User: The target is a flavin reductase family protein from a Clostridiales bacterium.

Target sequence: MDKLREIPLEQVSNIFGLIGHDWMLITAAKDGAVNTMTASWGCAGVLWNRPVAICFIRHSRYTFEFAEAADTMSLSFFGEEYRPALNLCGRVSGRDCNKFAEAKLTPVFYGDTPYVEEARMVLICRKLYADDIKEGNFIVPRLLANYPTRDFHRFYILEVKAALLRE

Starting binder: SHEENQRKMEEMEEEMYELMQQIAELEKIREILMKMMRKAEGSGDKKLKKILKQMLDNVVSMIDYLRMQLNQAMAEYEEFQRKYGRR

Predicted complex (target, then binder):
């Protein structure tokens, strides 16, 4: 059985396909509990001479509480067979159910960082910086249509500490 | 063919419209729940506040999910239009 193995970060490629098309699970822990959510927005690149990823979480999502509390978190990416699990984790709140049990996913740890064992690729991250998307900072005003109830995202700039890949 | 491509584009547009309508309805429900939550705060009804919080979390999650679906549909439509559609 294939296992997740650490790879050089330079082998992480096709970020537009990984995030925008395949989607990802954002996973974090708070007070001994682990929560996850599906996300289709994000970035990866280089900032402050470090490999970074950026994830976006609306203030109203249950996962916001976990991302605020955690020092570390993970971004997990999956093969197509897990699309039903990603749909479920995007559709329901972890406040109401154990998403891992319902989606048949297994939370595991890399050090203190929770991630999803069934992932094809995982980015193990630590938080470096966070700020809010602000209404007054939109240069292209029509993008505000993504926030009709003013539920803006907080973005987290995350240092990528390790990348794990399933062969 | 041009006719098949035009028909496909119209199907994609209808899908996007249906998603937009579903999102709009859920946002109305969210506003109602937020009003009810504010009333429950004023009355101090802890059981009602907990139920409303759970309902609100569910609605917010569904809105986010539908927006991800709409974003995917919009991206697919723009790609199809660029390759096969009218200018």
């Amino acid at each position: 059985m294939d296992k997740l193995r650490e790879i050089p970060l330079e082998q992480v490629s096709n970020i537009f396909g990984l995030i925008g098309h395949d989607w990802m699970l954002i996973t974090a822990a708070k007070d001994g509990a682990v929560n996850t959510m599906t996300a289709s927005w994000g970035c990866a690149g280089v900032l402050w001479n470090r490999p970074v990823a950026i994830c976006f979480i609306r203030h109203s999502r249950y996962t916001f509480e976990f991302a605020e509390a955690a020092d570390t978190m993970s971004l997990s990416f999956f093969g197509e067979e897990y699309r039903p699990a990603l749909n479920l984790c995007g559709r329901v709140s972890g406040r109401d159910c154990n998403k891992f049990a319902e989606a048949k996913l297994t939370p595991v740890f890399y050090g203190d960082t929770p991630y999803v064992e069934e992932a094809r690729m995982v980015l193990i991250c630590r938080k470096l910086y966070a700020d809010d998307i602000k209404e007054g900072n939109f240069i292209v005003p029509r993008l505000l249509a993504n926030y009709p109830t003013r539920d803006f995202h907080r973005f987290y700039i995350l240092e990528v500490k390790a990348a794990l890949l399933r062969e | 063919s041009h006719e098949e491509n035009q028909r496909k584009m119209e199907e994609m547009e209808e899908e996007m419209y249906e998603l937009m309508q579903q999102i709009a309805e859920l946002e109305k429900i969210r506003e109602i729940l937020m009003k009810m939550m504010r009333k429950a705060e004023g009355s101090g009804d802890k059981k009602l506040k907990k139920i409303l919080k759970q309902m609100l979390d569910n609605v917010v999650s569904m809105i986010d999910y539908l927006r991800m679906q709409l974003n995917q549909a919009m991206a697919e439509y723009e790609e199809f239009q660029r390759k096969y559609g009218r200018r």

Expert: All the structures and binding outcomes discussed here come from computation, not measurement.

User: The first step gives the binder threonine in place of Asn58, isoleucine in place of Val60 and serine in place of Asp64. What happens?

Expert: These second-helix mutations are predicted to weaken binding, so the start remains the running best. Neither design docks reliably, leaving no contacts to explain why.

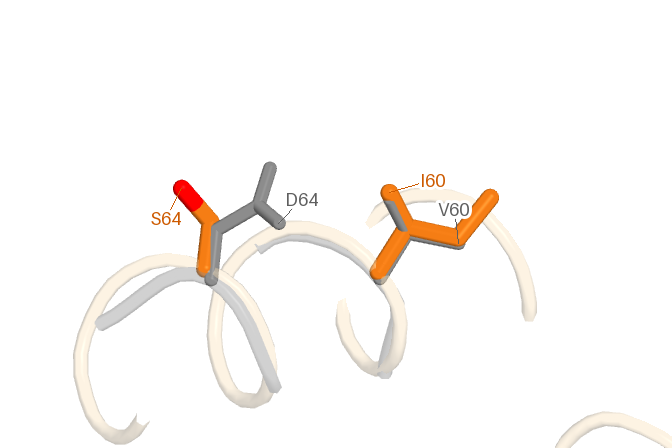
Binder mutations to Ile60 and Ser64, with old side chains gray and new ones orange; target residues, blue in other close-ups, are too distant to draw. Throughout, dashed lines are the polar contacts of just the one model drawn; some don't hold up in repeat predictions, and the text doesn't count them.

User: What about phenylalanine in place of Lys53, glutamate in place of Asp57 and aspartate in place of Ser61?

Expert: Weaker binding is predicted again. The binder's placement stays uncertain, and the mutations are dropped.

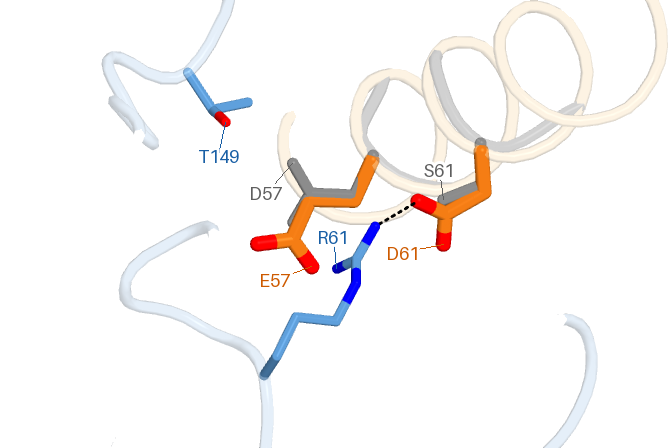
Mutations to Asp61 and Glu57, with target Arg61 and Thr149.

User: And aspartate in place of Lys53, threonine in place of Ser61 and histidine in place of Met68?

Expert: This set is also predicted to weaken binding, still without a dependable fit to interpret.

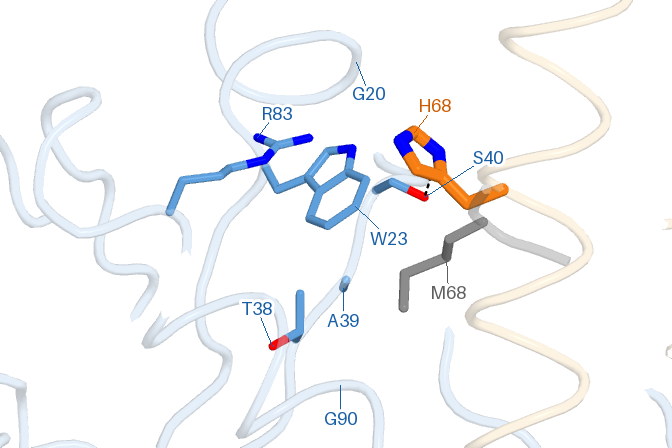
The mutation to His68, with target residues including Trp23, Thr38 and Ser40.

User: Threonine in place of Ser61, alone?

Expert: It is predicted to strengthen binding greatly and becomes the running best. The binder now docks convincingly, with Thr61 hydrogen-bonding to the target's Arg61 and nestling against that residue, Arg91 and Val92. Threonine keeps serine's hydroxyl and adds a methyl, which plausibly fills space there. Its companions in the previous step apparently masked the benefit.

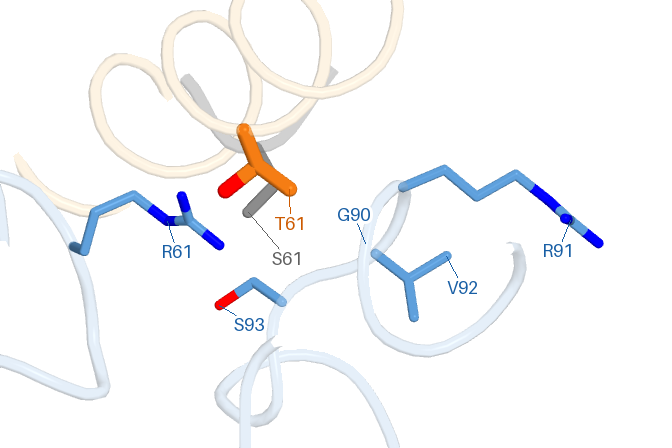
The mutation to Thr61, with target Arg61, Arg91 and Val92.

User: Next, valine in place of Leu56?

Expert: Predicted binding is essentially unchanged, so leucine stays. Leucine rests against the target's Ser60, which the shorter valine only grazes, while binder Tyr65 gains a hydrogen bond to target Asn87.

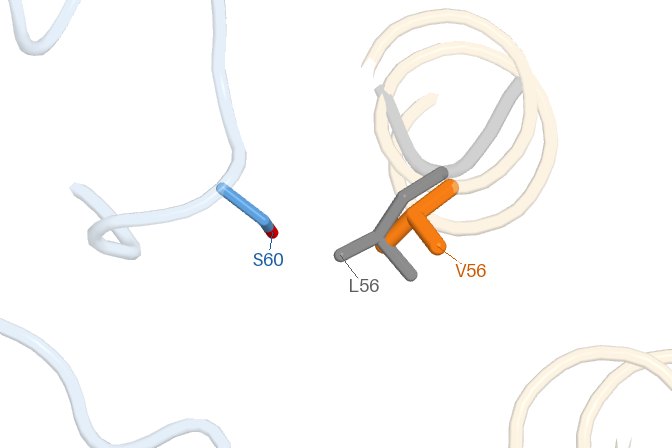
The mutation to Val56, with target Ser60.

User: Glutamate in place of Asp57?

Expert: That is predicted to weaken binding, so aspartate stays. Both acids hydrogen-bond to the target's Ser93 and Tyr62 backbone and pair with its Arg95. Glutamate, however, loses the salt bridge to target Arg61 and the contact with Ser60. Its extra carbon probably misplaces the charge between the arginines.

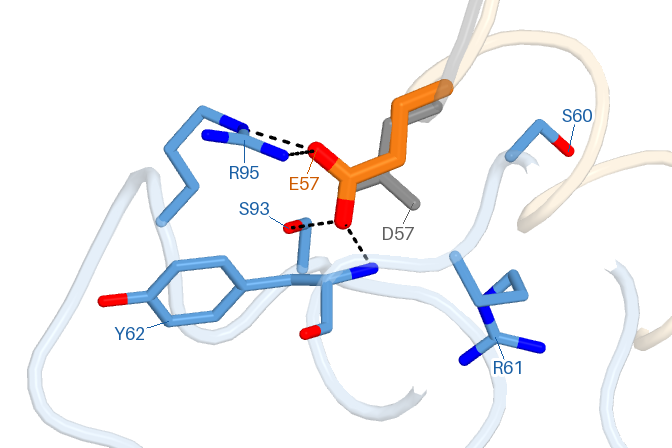
The mutation to Glu57, with target Ser60, Arg61, Tyr62, Ser93 and Arg95.

User: Lysine in place of Arg30, in the first helix?

Expert: The mutation is predicted to strengthen binding substantially, making a new running best. Like arginine, lysine forms a salt bridge with the target's Asp151 and a hydrogen bond with Thr149, despite the positive Arg58 nearby. It also lies snugly against both partners, perhaps because its tip is slimmer. Elsewhere, binder Asp57 settles against target Arg95, and binder Tyr65 hydrogen-bonds to target Asn87.

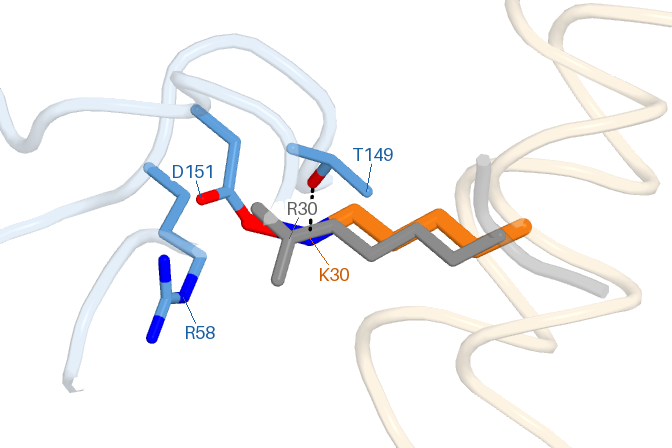
The mutation to Lys30, with target Arg58, Thr149 and Asp151.

User: Now asparagine in place of Lys30, histidine in place of Asp57 and glutamine in place of Asn58?

Expert: Together they are predicted to weaken binding sharply, and no reliable docking remains. They remove the charges that paired with the target's Asp151 and Arg95 and alter the residue that hydrogen-bonded to its Asp96. The lost salt bridges are likely causes, though none is isolated.

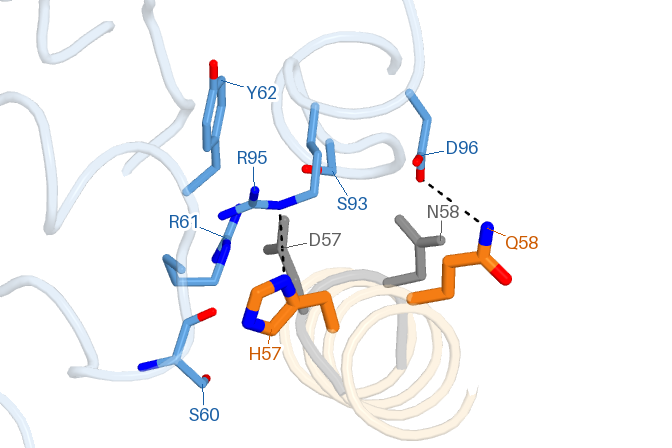
Mutations to His57 and Gln58, with target residues including Arg61, Arg95 and Asp96.

User: Phenylalanine in place of Glu27 and glutamine in place of Arg67?

Expert: Predicted binding hardly moves, and neither is kept. The ring extends position 27's contact from the target's Pro148 to Thr149. Glutamine removes a positive charge near target Arg58 but gives up a hydrogen bond to the backbone of target Asn146. Binder Leu56 and Asp64 also lose packing, so gains and losses may cancel.

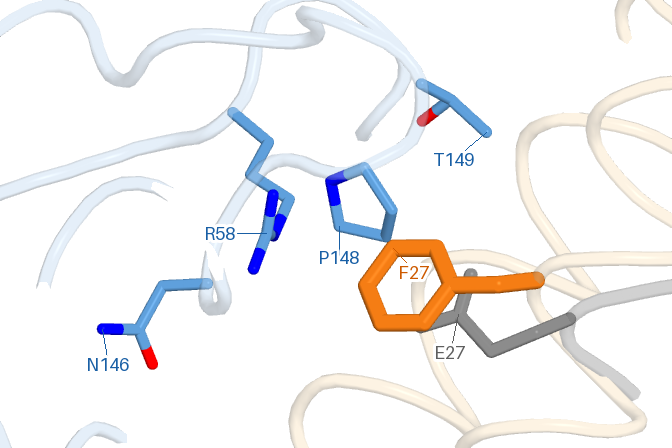
The mutation to Phe27, with target Pro148 and Thr149.

User: Threonine in place of Lys30 and tyrosine in place of Gln54?

Expert: This pair is predicted to weaken binding severely. Short, neutral threonine loses lysine's contacts, including the salt bridge to the target's Asp151. Tyrosine trades packing against target Arg95 for a hydrogen bond to Asp96. Binder Lys53 also loses its salt bridge to target Glu65, suggesting a wider disturbance.

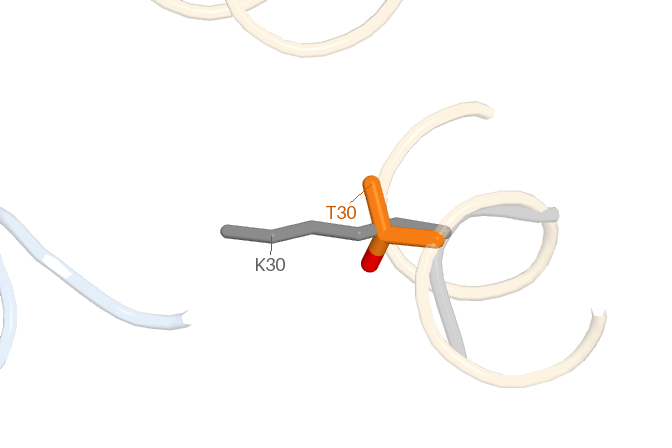
The mutation to Thr30, with no target residue near enough to draw.

User: Histidine in place of Glu31, aspartate in place of Met62 and serine in place of Tyr65?

Expert: Binding is predicted to weaken greatly, and the placement turns uncertain. Glu31 and Met62 only brushed the target, whereas Tyr65 lay across its Asn87, Gly90 and Arg91 and hydrogen-bonded to Asn87. Losing that broad ring is the likeliest cause, though it is not tested alone.

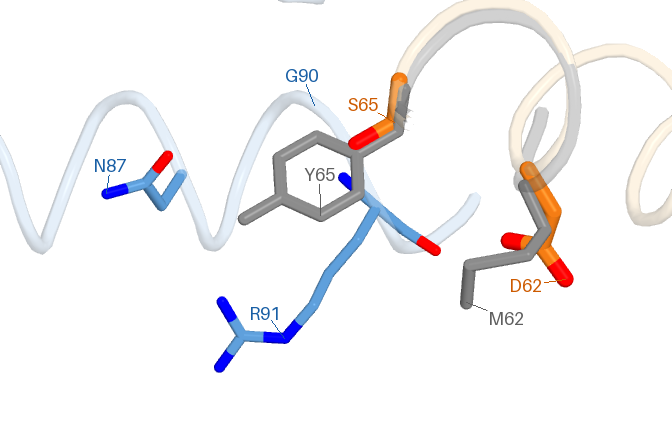
Mutations to Ser65 and Asp62, with target Asn87, Gly90 and Arg91.

User: Glutamine in place of Glu31, threonine in place of Val60 and asparagine in place of Thr61?

Expert: The combination is predicted to weaken binding. Gln31 stays peripheral, and Thr60 adds a hydrogen bond to the target's Ser60. Asn61 still bonds to target Arg61 but leaves Arg91 and Val92 for Ser93, perhaps for want of threonine's methyl. Binder Lys30 and Tyr65 also lose hydrogen bonds.

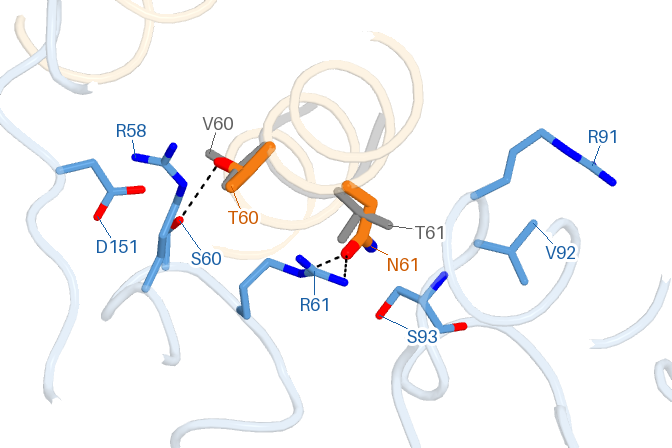
Mutations to Asn61 and Thr60, with target Ser60, Arg61, Val92 and Ser93.

User: Asparagine in place of Glu31, methionine in place of Leu56 and serine in place of Asp57?

Expert: These are predicted to weaken binding markedly. Asn31 and Met56 merely skim the target. Of aspartate's network, Ser57 retains only the hydrogen bond to target Ser93, so losing the acid beside Arg95 probably matters most.

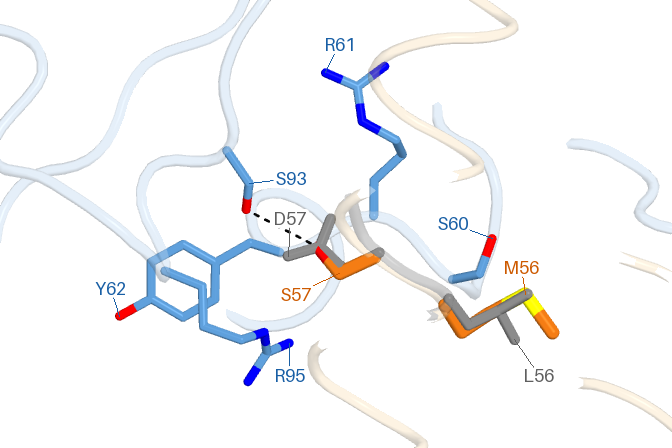
Mutations to Ser57 and Met56, with target Ser60, Ser93 and Arg95.

User: Glutamine in place of Met34, threonine in place of Val60 and glutamine in place of Arg67?

Expert: The trio is predicted to strengthen binding and becomes the running best. Gln34 keeps methionine's packing against the target's Thr149, and its amide adds a hydrogen bond to that backbone. Thr60, shaped like valine, still sits against target Arg58 and Arg61 while its hydroxyl bonds to Ser60. Gln67 gives up the bond to target Asn146 but removes a likely repulsion with Arg58. Binder Glu27 also replaces Lys30 as a hydrogen-bond partner of target Thr149. No single mutation can take the credit.

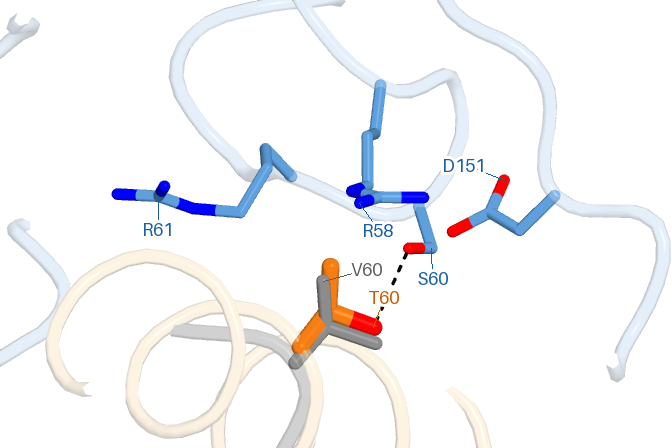
The mutation to Thr60, with target Arg58, Ser60 and Arg61.

User: Asparagine in place of Lys30, leucine in place of Asp57 and phenylalanine in place of Gln72?

Expert: They are predicted to weaken binding drastically, leaving no credible docked arrangement. The new side chains cannot form the old salt bridges to the target's Asp151, Arg61 and Arg95, and phenylalanine cannot replace glutamine's hydrogen bond to its Arg83. Any of these losses could contribute.

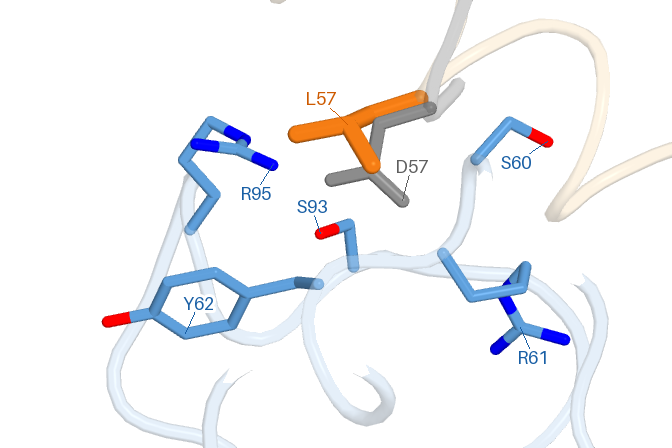
The mutation to Leu57, with target Arg61, Tyr62 and Arg95.

User: Alanine in place of Tyr17?

Expert: Binding is predicted to stay about the same, and tyrosine is retained. Neither side chain at this first-helix position consistently reaches the target.

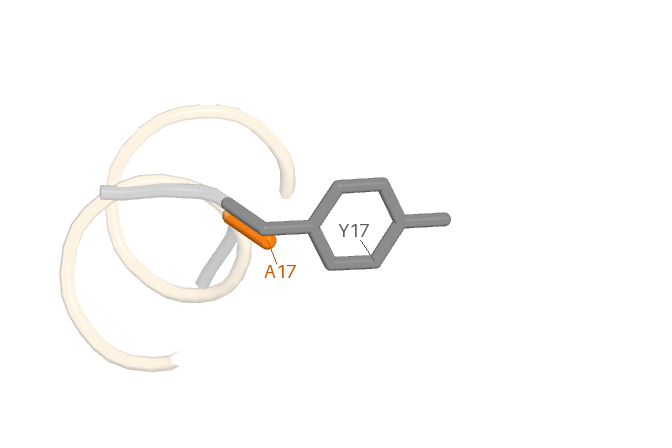
The mutation to Ala17, with no target residue near enough to draw.

User: Glutamine in place of Asn71 and leucine in place of Ala75?

Expert: This step is predicted to strengthen binding, and both are kept. Neither old residue made lasting contact. The longer Gln71 hydrogen-bonds to the target's Ser40 and Trp41 and to the backbones of Gly20 and Ser40. Leu75 just brushes target Gly20 and His21, and binder Gln72 now leans on target Trp23. Glutamine's reach looks the likelier explanation, but the mutations are not separated.

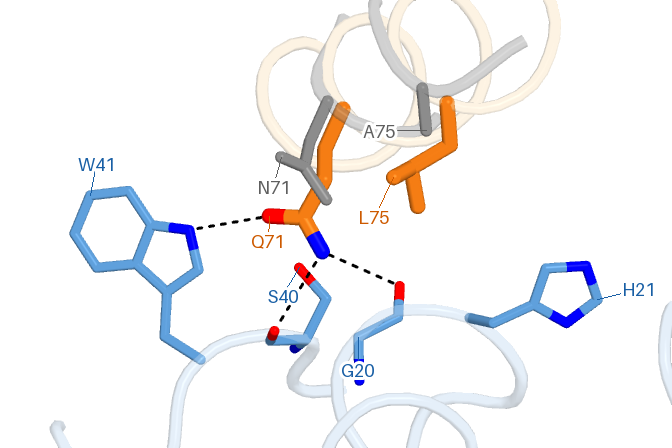
Mutations to Gln71 and Leu75, with target Gly20, His21, Ser40 and Trp41.

User: Which design is best overall?

Expert: That one, predicted to bind far more strongly than the start: SHEENQRKMEEMEEEMYELMQQIAELEKIKEILQKMMRKAEGSGDKKLKKILKQMLDNVTTMIDYLQMQLQQAMLEYEEFQRKYGRR

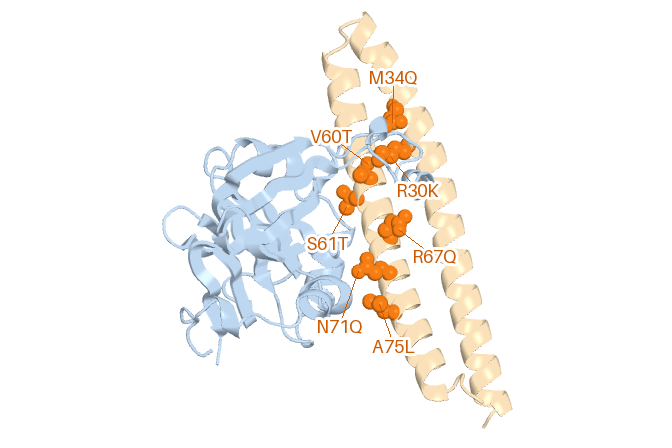
The final complex, target pale blue and binder pale orange, with side chains that differ from the start as orange spheres.

User: What does this target want from a binder?

Expert: The predictions favor precisely sized charged and polar side chains. Single mutations support threonine at binder position 61, against target Arg61, Arg91 and Val92; aspartate at 57, between target Arg61 and Arg95; and lysine at 30, beside target Asp151.

Combined mutations suggest, less firmly, a tyrosine ring at 65, a small hydroxyl-bearing residue at 60, a neutral residue at 67, and glutamines at 34 and 71 that reach the target's backbone. In the final model, binder Asp64 also pairs with target Arg58 and Arg61, and binder Met68 packs against target Trp23 and Thr38 to Ser40.

The predictions argue against lengthening the acid at 57, and every combination that neutralizes 30 or 57, or removes the ring at 65, fares much worse.